Researcher: The binder covers the N-terminal strand of the cyclic di-GMP phosphodiesterase YhjH from Yokenella regensburgei, along with nearby helices and the C-terminal stretch.

The target sequence is: MTRDVFVTLNIDDEIADYILDNQDIAEFLLQHRFLRLEIDEAFSEFHSKSKMIKLRMLSQLSHLWLGGFGGGLTNLTLLERVSFEYIKLDRLFFLSHFDTHSLYHLCSYASRSSQGIIVDGVDNEEQQQASWALGAVAASGELWKPLNYCAGE

The starting minibinder, 87 residues long, is: MSEEELKKEILKLAAEAADAKEKENIKEYLEKKLEVAVEFKKLILKEEGKDSNEPLIVEITVERKEGEKNPPVVVKFSFELKEKKKN

This is the structural model for those sequences.
Amino acid sequence: MTRDVFVTLNIDDEIADYILDNQDIAEFLLQHRFLRLEIDEAFSEFHSKSKMIKLRMLSQLSHLWLGGFGGGLTNLTLLERVSFEYIKLDRLFFLSHFDTHSLYHLCSYASRSSQGIIVDGVDNEEQQQASWALGAVAASGELWKPLNYCAGE
Amino acid sequence: MSEEELKKEILKLAAEAADAKEKENIKEYLEKKLEVAVEFKKLILKEEGKDSNEPLIVEITVERKEGEKNPPVVVKFSFELKEKKKN
């Protein structure tokens, strides 16, 4: 049995439009279920009161991840209208707020709305403990250097 | 395919994706980035092998660093899920 691997692809509005306009790309996503689409808070539908048409169509092709949560104009009602598999907390927001009750409650809400939260920017053991105290199910950062791979080695 | 051959193929595909992005060719950019994702998954499975039932999460970046003329580097972030909420 091989280890499961999820490969995330950062999707902006232009790439989303291309995916939705091209059936062969849509079929590729459906055939490669290890792929995940990461949507950042800058995505246009987060800033409108639209019906989230593009996000709903993308969710039919792959599981969606929310990136940069808490770092901008996060709309919490979005989490009730679009299903995100995992929610990645914004690095700077985590680093500046990790010892607050408000961040804890926000993370509790995000965890109930998804499979869990992921914390970027864990560079030391104090931050690792803080991320687990917030209920994070995974983390990334300099603490795991052996897991980072740079092409060109 | 050997690990080294796979790394060379990934770097070639990543360079093609970066070139396509610079030319604003979204079709080629996305298609090449998807090929990188498939080949990179193979590399990770070879390097990690069968060592854990916990998922590995990878993020791929194929953009050239500012000021560099060489092929782009694929930046991977890997982290482990602390608890499994799915089968």
């Amino acid at each position: 049995m091989t280890r499961d691997v999820f490969v995330t692809l950062n999707i902006d509005d232009e790439i989303a439009d291309y995916i939705l306009d091209n059936q062969d790309i849509a079929e590729f996503l459906l055939q490669h279920r290890f792929l995940r689409l990461e949507i950042d808070e800058a995505f246009s539908e987060f800033h409108s009161k639209s019906k989230m048409i593009k996000l709903r169509m993308l969710s039919q092709l792959s599981h969606l991840w929310l990136g940069g949560f808490g770092g901008g104009l996060t709309n919490l009602t979005l989490l009730e209208r679009v299903s995100f598999e995992y929610i990645k907390l914004d690095r700077l927001f985590f680093l500046s707020h990790f010892d607050t009750h408000s961040l804890y409650h926000l993370c509790s809400y995000a965890s109930r709305s998804s499979q869990g939260i992921i914390v970027d920017g864990v560079d030391n053991e104090e931050q690792q403990q803080a991320s687990w105290a917030l209920g994070a199910v995974a983390a990334s950062g300099e603490l795991w250097k052996p897991l980072n791979y740079c092409a060109g080695e | 395919m050997s690990e080294e051959e796979l790394k060379k193929e990934i770097l070639k595909l990543a360079a093609e994706a970066a070139d396509a992005k610079e030319k604003e060719n979204i079709k080629e950019y996305l298609e090449k980035k998807l090929e990188v994702a498939v080949e990179f998954k193979k590399l990770i499975l070879k390097e990690e092998g069968k060592d854990s039932n916990e998922p590995l999460i990878v993020e791929i970046t194929v953009e050239r660093k500012e000021g560099e003329k060489n092929p782009p580097v694929v930046v991977k972030f890997s982290f482990e899920l602390k608890e499994k909420k799915k089968n």

Modeller: None of these binders has been made or assayed; structures and binding outcomes alike are predictions. Each step edits the best binder so far, the parent sequence. Residues are the binder's unless I assign them to the target.

Researcher: Does the Lys33His variant bind less or more avidly than the parent sequence?

Modeller: About equally, by prediction. Either side chain rests against target Leu9 from helix 2, so lysine's charge seems dispensable. The parent sequence stays.

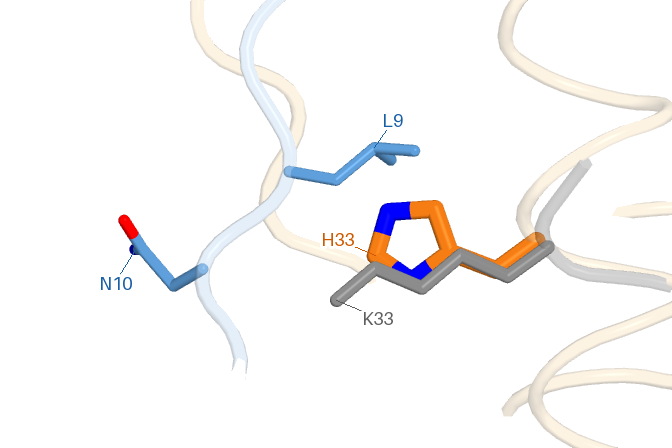
Lys33His near target Leu9 and Asn10, with the old side chain gray, the new one orange and target residues blue. Dashes in these pictures mark polar contacts in a single prediction; only those that persist from model to model count as bonds in the text.

Researcher: Which direction does binding move with Lys27Tyr and Leu81Ala?

Modeller: Downward, in the prediction. Tyr27 keeps lysine's contact with target Tyr18. In the final loop, Leu81 lay against target Val137 and Ala138, which alanine only grazes. Lost hydrophobic packing is a plausible cause, though the edits aren't separated.

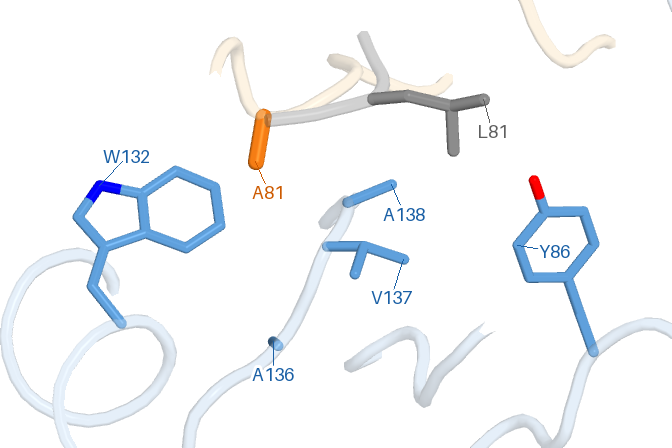
Leu81Ala beside target Trp132, Val137 and Ala138.

Researcher: Briefly: Leu11Glu with Lys84Glu, and binding?

Modeller: Predicted to impair it. In helix 1, Leu11 touched target Ala151, whereas glutamate meets target Tyr149. Loop position 84 has no lasting contact either way. Placing a charge where leucine packed may be the cost.

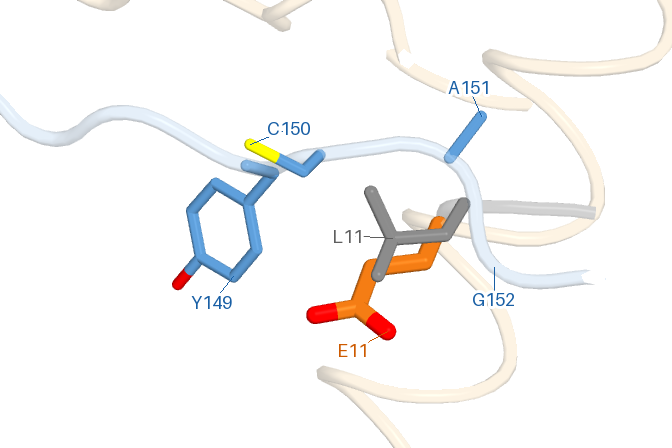
Leu11Glu near target Tyr149 and Ala151.

Researcher: Do Ala37Glu and Lys50Glu bring about stronger binding?

Modeller: No, predicted binding weakens greatly, and no reliable complex emerges. Ala37, in helix 2, lightly touched target Val7, Phe34 and Leu35, while loop residue Lys50 had no stable partner. A carboxylate would probably suit that hydrophobic patch poorly.

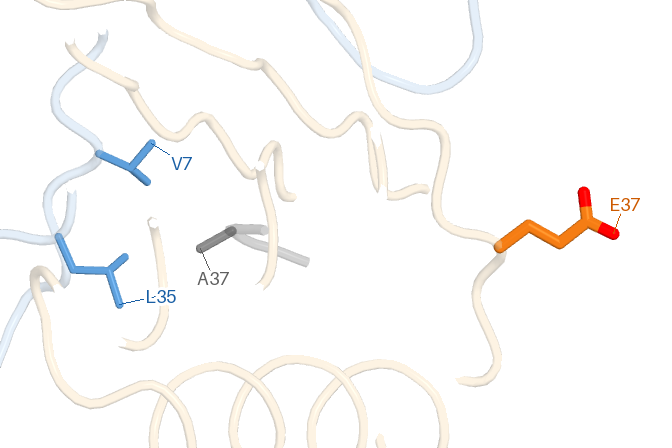
Ala37Glu laid onto the parent sequence's pose, beside target Val7 and Leu35.

Researcher: Is binding less or more avid with Lys7Arg and Lys82Val?

Modeller: About equally avid, as modelled. Arginine preserves helix 1's contact with target Tyr149. Val82 gives up lysine's packing against target Trp132 and its backbone hydrogen bond to target Val137, without evident net cost. Neither edit is kept.

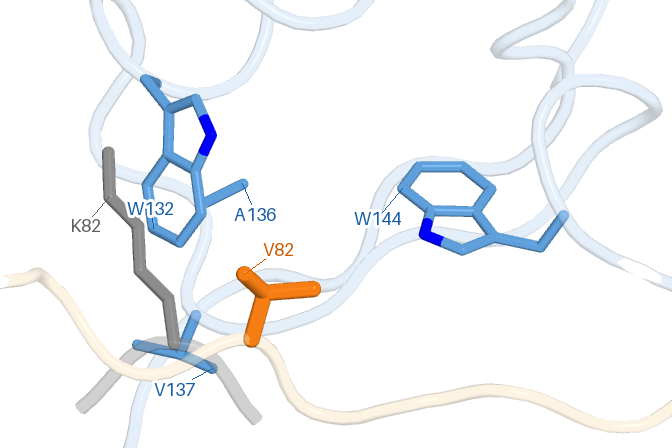
Lys82Val near target Trp132 and Val137.

Researcher: Which way does binding go with Lys7Ser?

Modeller: Downward, by prediction. Serine hardly reaches target Tyr149, and Val58 leaves target Val7, although some contacts form elsewhere. Since lysine and arginine both reach that ring, length probably helps here.

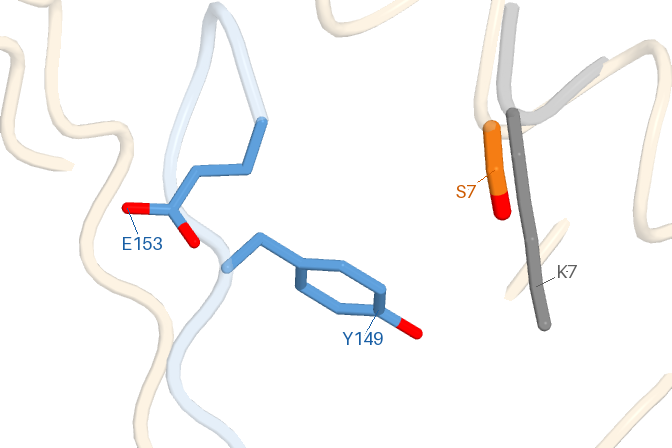
Lys7Ser near target Tyr149 and Glu153.

Researcher: Briefly: Ala37Phe and binding?

Modeller: Predicted to improve it. Where alanine made only glancing contact, phenylalanine nestles against target Val7, Leu9 and Leu35, apparently filling hydrophobic space. The binder shifts, bringing Leu30 onto target Leu9 and Lys76 into a salt bridge with target Asp120. This becomes the parent sequence.

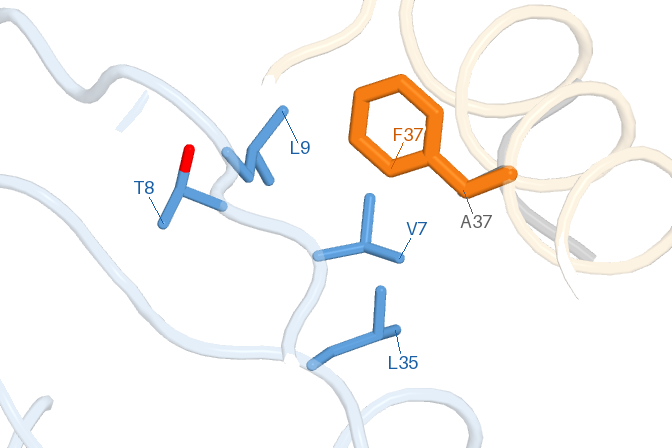
Ala37Phe among target Val7, Leu9 and Leu35.

Researcher: Do Leu34Tyr and Val75Thr strengthen binding?

Modeller: No, computed binding weakens sharply, with no trustworthy placement of the binder. Leu34, in helix 2, sat against target Ile25 and Phe28, where tyrosine may be too bulky or polar. Val75, in strand 2, paired its backbone with target Leu147. Either edit could be responsible.

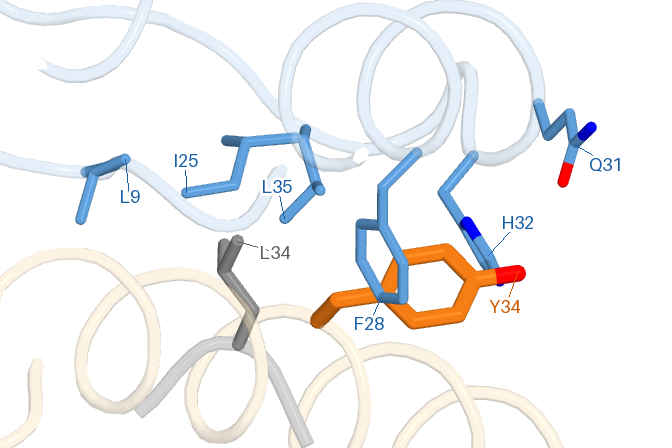
Leu34Tyr laid onto the parent sequence's pose, near target Ile25, Phe28 and Leu35.

Researcher: Does the variant with Leu45Phe and Asp51Glu bind less or more avidly?

Modeller: Much less avidly, by prediction. Neither position, in helix 2 and the following loop, holds a steady contact before or after. Yet the binder moves, breaking backbone bonds from Val58 to target Thr8 and from Phe79 to target Ala139. The damage appears indirect.

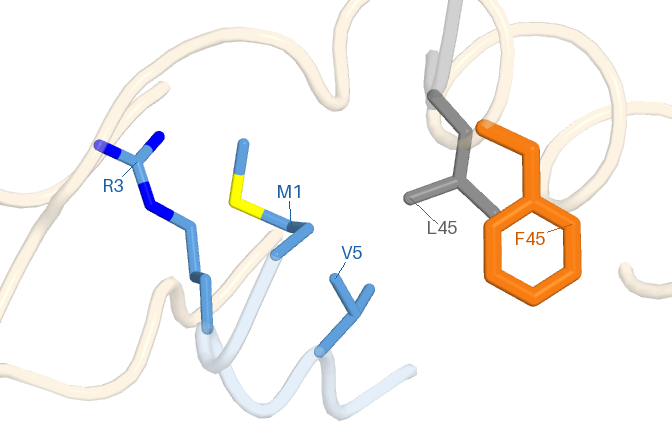
Leu45Phe near target Met1, Arg3 and Val5.

Researcher: Which direction does binding move with Lys50Glu and Val75Ala?

Modeller: Upward, in the prediction, and both edits join the parent sequence. Ala75 retains the backbone bond to target Leu147. Glu50 gains a backbone bond to target Arg3, which Gly49 and Ser52 now also engage. The loop seems better seated, though neither edit can claim sole credit. Lys50Glu's presence here also points to Ala37Glu as the earlier liability.

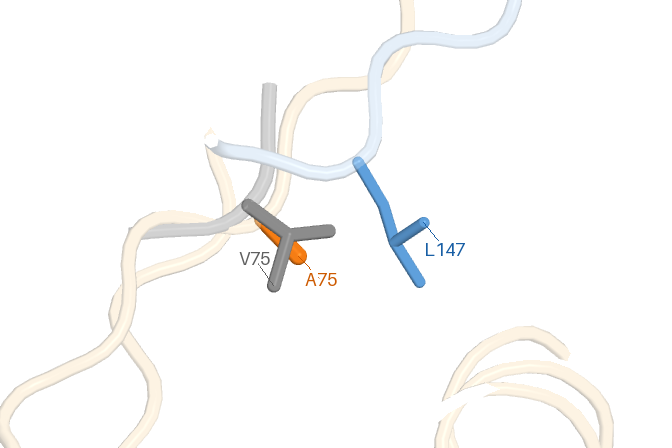
Val75Ala beside target Leu147.

Researcher: Briefly: Pro55Asp with Lys82Glu, and binding?

Modeller: Expected to impair it. Pro55, just before strand 1, leaned on target Asp4. Aspartate hydrogen-bonds to that residue's backbone and touches target Phe6, but brings like charges together, which may outweigh those gains. Position 82 only brushes target Trp132 either way.

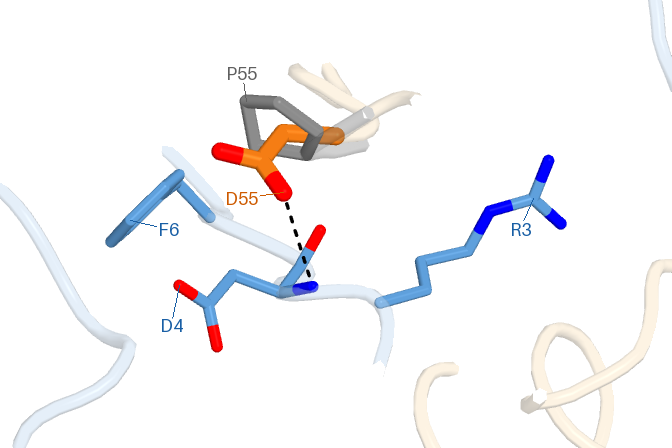
Pro55Asp beside target Arg3, Asp4 and Phe6.

Researcher: Do Glu54Tyr and Phe79Trp bring about stronger binding?

Modeller: No, modelled binding weakens. Loop position 54 keeps its backbone bond to target Arg3. In strand 2, position 79 still bonds to target Ala139 and rests on target Trp144. Gly49 loses target Arg3 and Leu11 leaves target Tyr149, but contacts at the edited positions don't explain the decline.

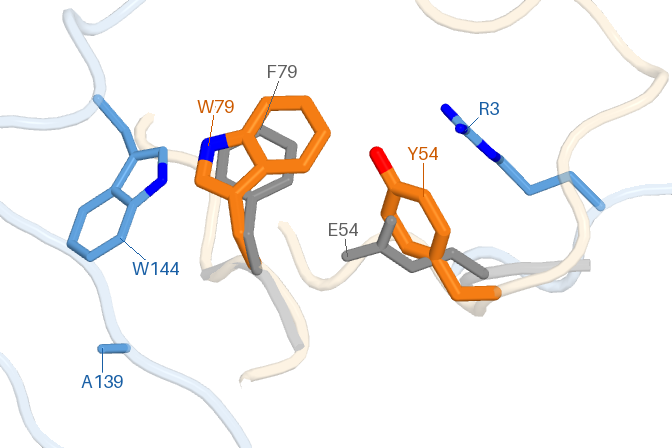
Phe79Trp and Glu54Tyr with target Arg3, Ala139 and Trp144.

Researcher: Is binding less or more avid with Phe37Val and Val73Met?

Modeller: Far less avid, as computed. Val37 reaches target Val7 but no longer target Leu9 or Leu35, probably reopening the space phenylalanine filled. In strand 2, Met73 replaces a backbone bond to target Tyr149 with packing, which may also contribute.

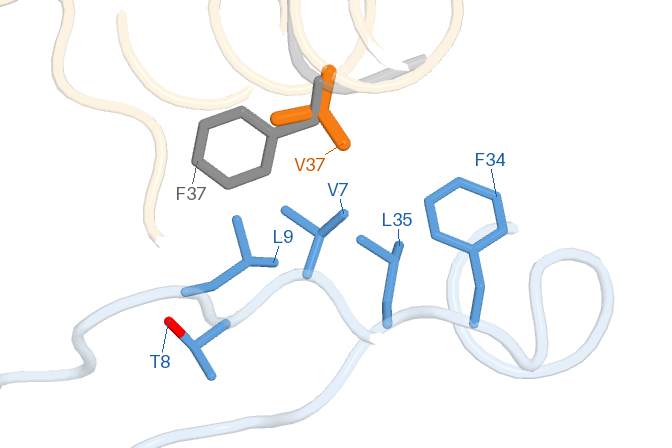
Phe37Val near target Val7, Leu9 and Leu35.

Researcher: Which way does binding go with Glu48Ile?

Modeller: Downward, by prediction. Glu48, at the end of helix 2, made a backbone hydrogen bond to target Arg3. Isoleucine scarcely touches that residue, and Gly49 and Glu50 lose their bonds to it too. Branching close to the backbone may distort this turn.

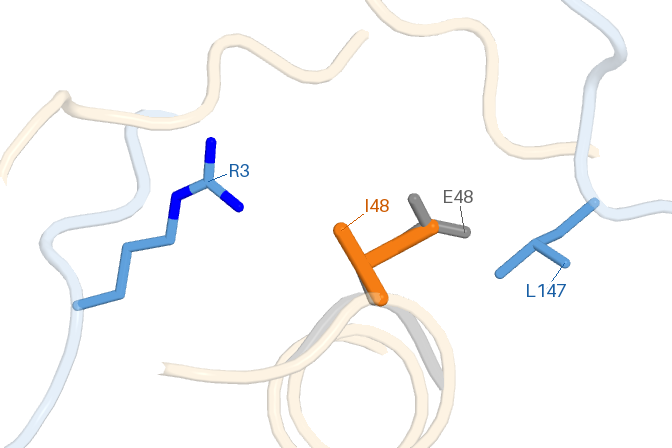
Glu48Ile near target Arg3 and Leu147.

Researcher: Briefly: Glu54Trp with Phe79Trp, and binding?

Modeller: Predicted to impair it. Trp79 keeps phenylalanine's contacts. Trp54 trades the backbone bond to target Arg3 for packing on target Arg3 and Val5 and a bond to target Asp4's backbone. Meanwhile Leu45 leaves target Val5, and Glu31 approaches the like-charged target Asp24. These rearrangements may cost more than the ring adds.

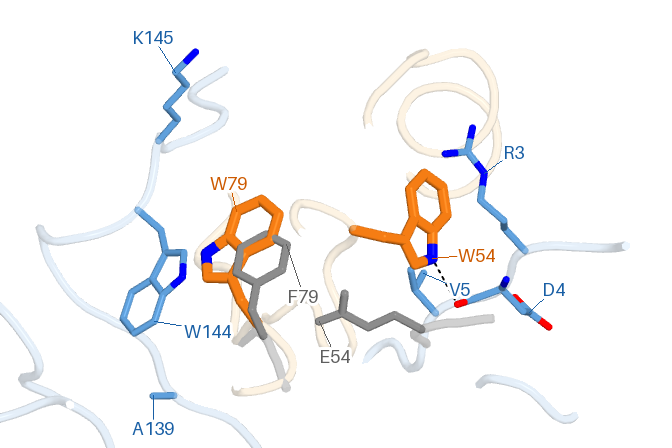
Phe79Trp and Glu54Trp with target Arg3, Asp4, Val5, Ala139 and Trp144.

Researcher: Do Ile26Trp and Glu83Tyr strengthen binding?

Modeller: No, predicted binding weakens. Ile26, in helix 2, fitted against target Glu14 and Tyr18, whereas tryptophan merely skims the latter. Loop position 83 loses its faint contact with target Trp132. The larger side chains seem to fit less well.

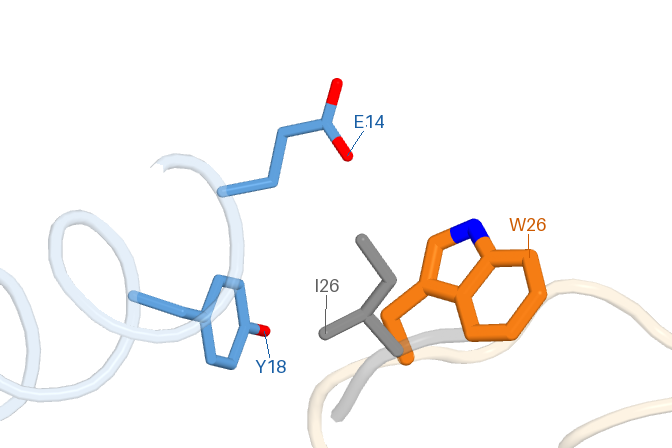
Ile26Trp near target Glu14 and Tyr18.

Researcher: Does the Leu81Tyr variant bind less or more avidly?

Modeller: About equally, as modelled. Both residues cover target Ala136 through Ala139 and bond to target Val137's backbone. Tyrosine hydrogen-bonds to target Ser131 and reaches target Gln128 and Trp144, but leaves target Trp132. The exchange appears even, and leucine stays.

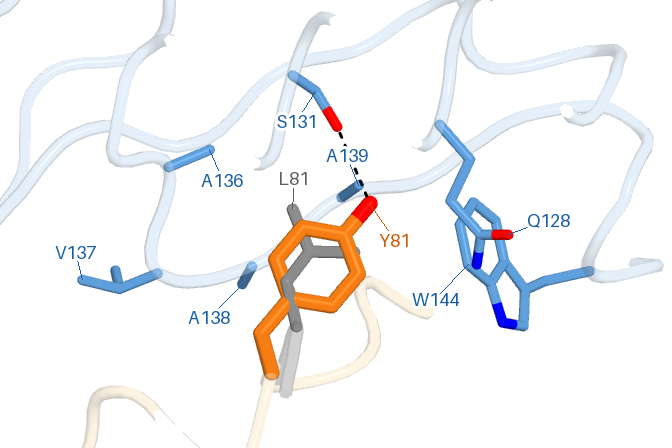
Leu81Tyr among target Gln128, Ser131, Val137 and Trp144.

Researcher: Which direction does binding move with Glu48Phe and Phe79Trp?

Modeller: Upward, by prediction, so both are kept. Phe48 preserves the backbone bond to target Arg3 that isoleucine lost, so glutamate's charge seems unnecessary. Trp79 again bonds to target Ala139 and lies against target Trp144. These unchanged contacts don't explain the gain, and neither edit appears alone. The result does suggest that replacing Glu54 hurt the earlier Trp79 variants.

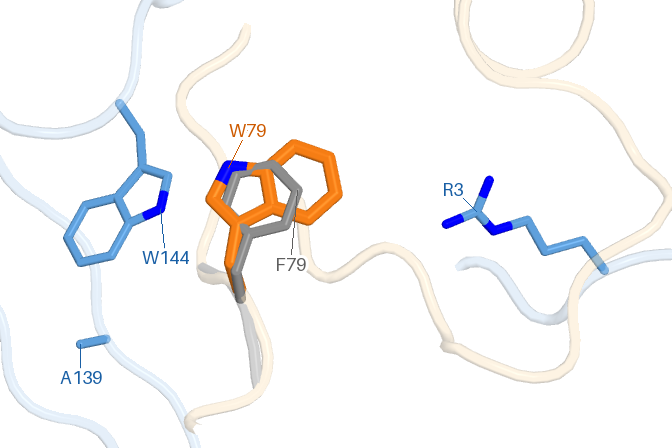
Phe79Trp shown with target Arg3, Ala139 and Trp144.

Researcher: Which design is best overall?

Modeller: This last one, carrying Ala37Phe, Glu48Phe, Lys50Glu, Val75Ala and Phe79Trp. It is predicted to bind far better than the start, with a confidently modelled interface.

Its sequence is: MSEEELKKEILKLAAEAADAKEKENIKEYLEKKLEVFVEFKKLILKEFGEDSNEPLIVEITVERKEGEKNPPVVAKFSWELKEKKKN

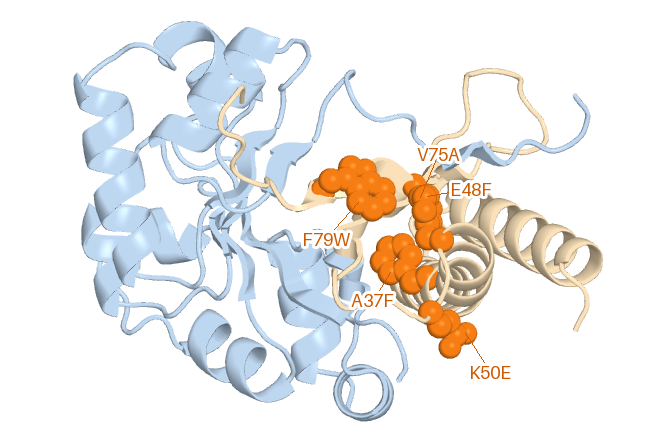
The final complex, with the target pale blue, the binder pale orange and side chains that differ from the start as orange spheres.

Researcher: What does this target want from a binder?

Modeller: The predictions favor a hydrophobic face on helix 2, above all a large nonpolar side chain like Phe37 against target Val7, Leu9 and Leu35, supported by Ile26, Leu30 and Leu34. They favor backbone pairing on both sides: Leu56 and Val58 along target Asp4 to Thr8, and Val73, Ala75 and Trp79 with target Tyr149, Leu147 and Ala139. The turn from position 48 to 50 holds target Arg3 through backbone bonds, while Glu59 and Lys76 form salt bridges with target Lys88 and Asp120. Position 7 suits a long side chain, 79 an aromatic ring, and 81 leucine or tyrosine.

The predictions disfavor serine at 7 and isoleucine at 48. With less certainty, because those edits came in pairs, they argue against valine or glutamate at 37, acids at 11 or 55, alanine at 81, and aromatic replacements at 26, 34, 45 or 54.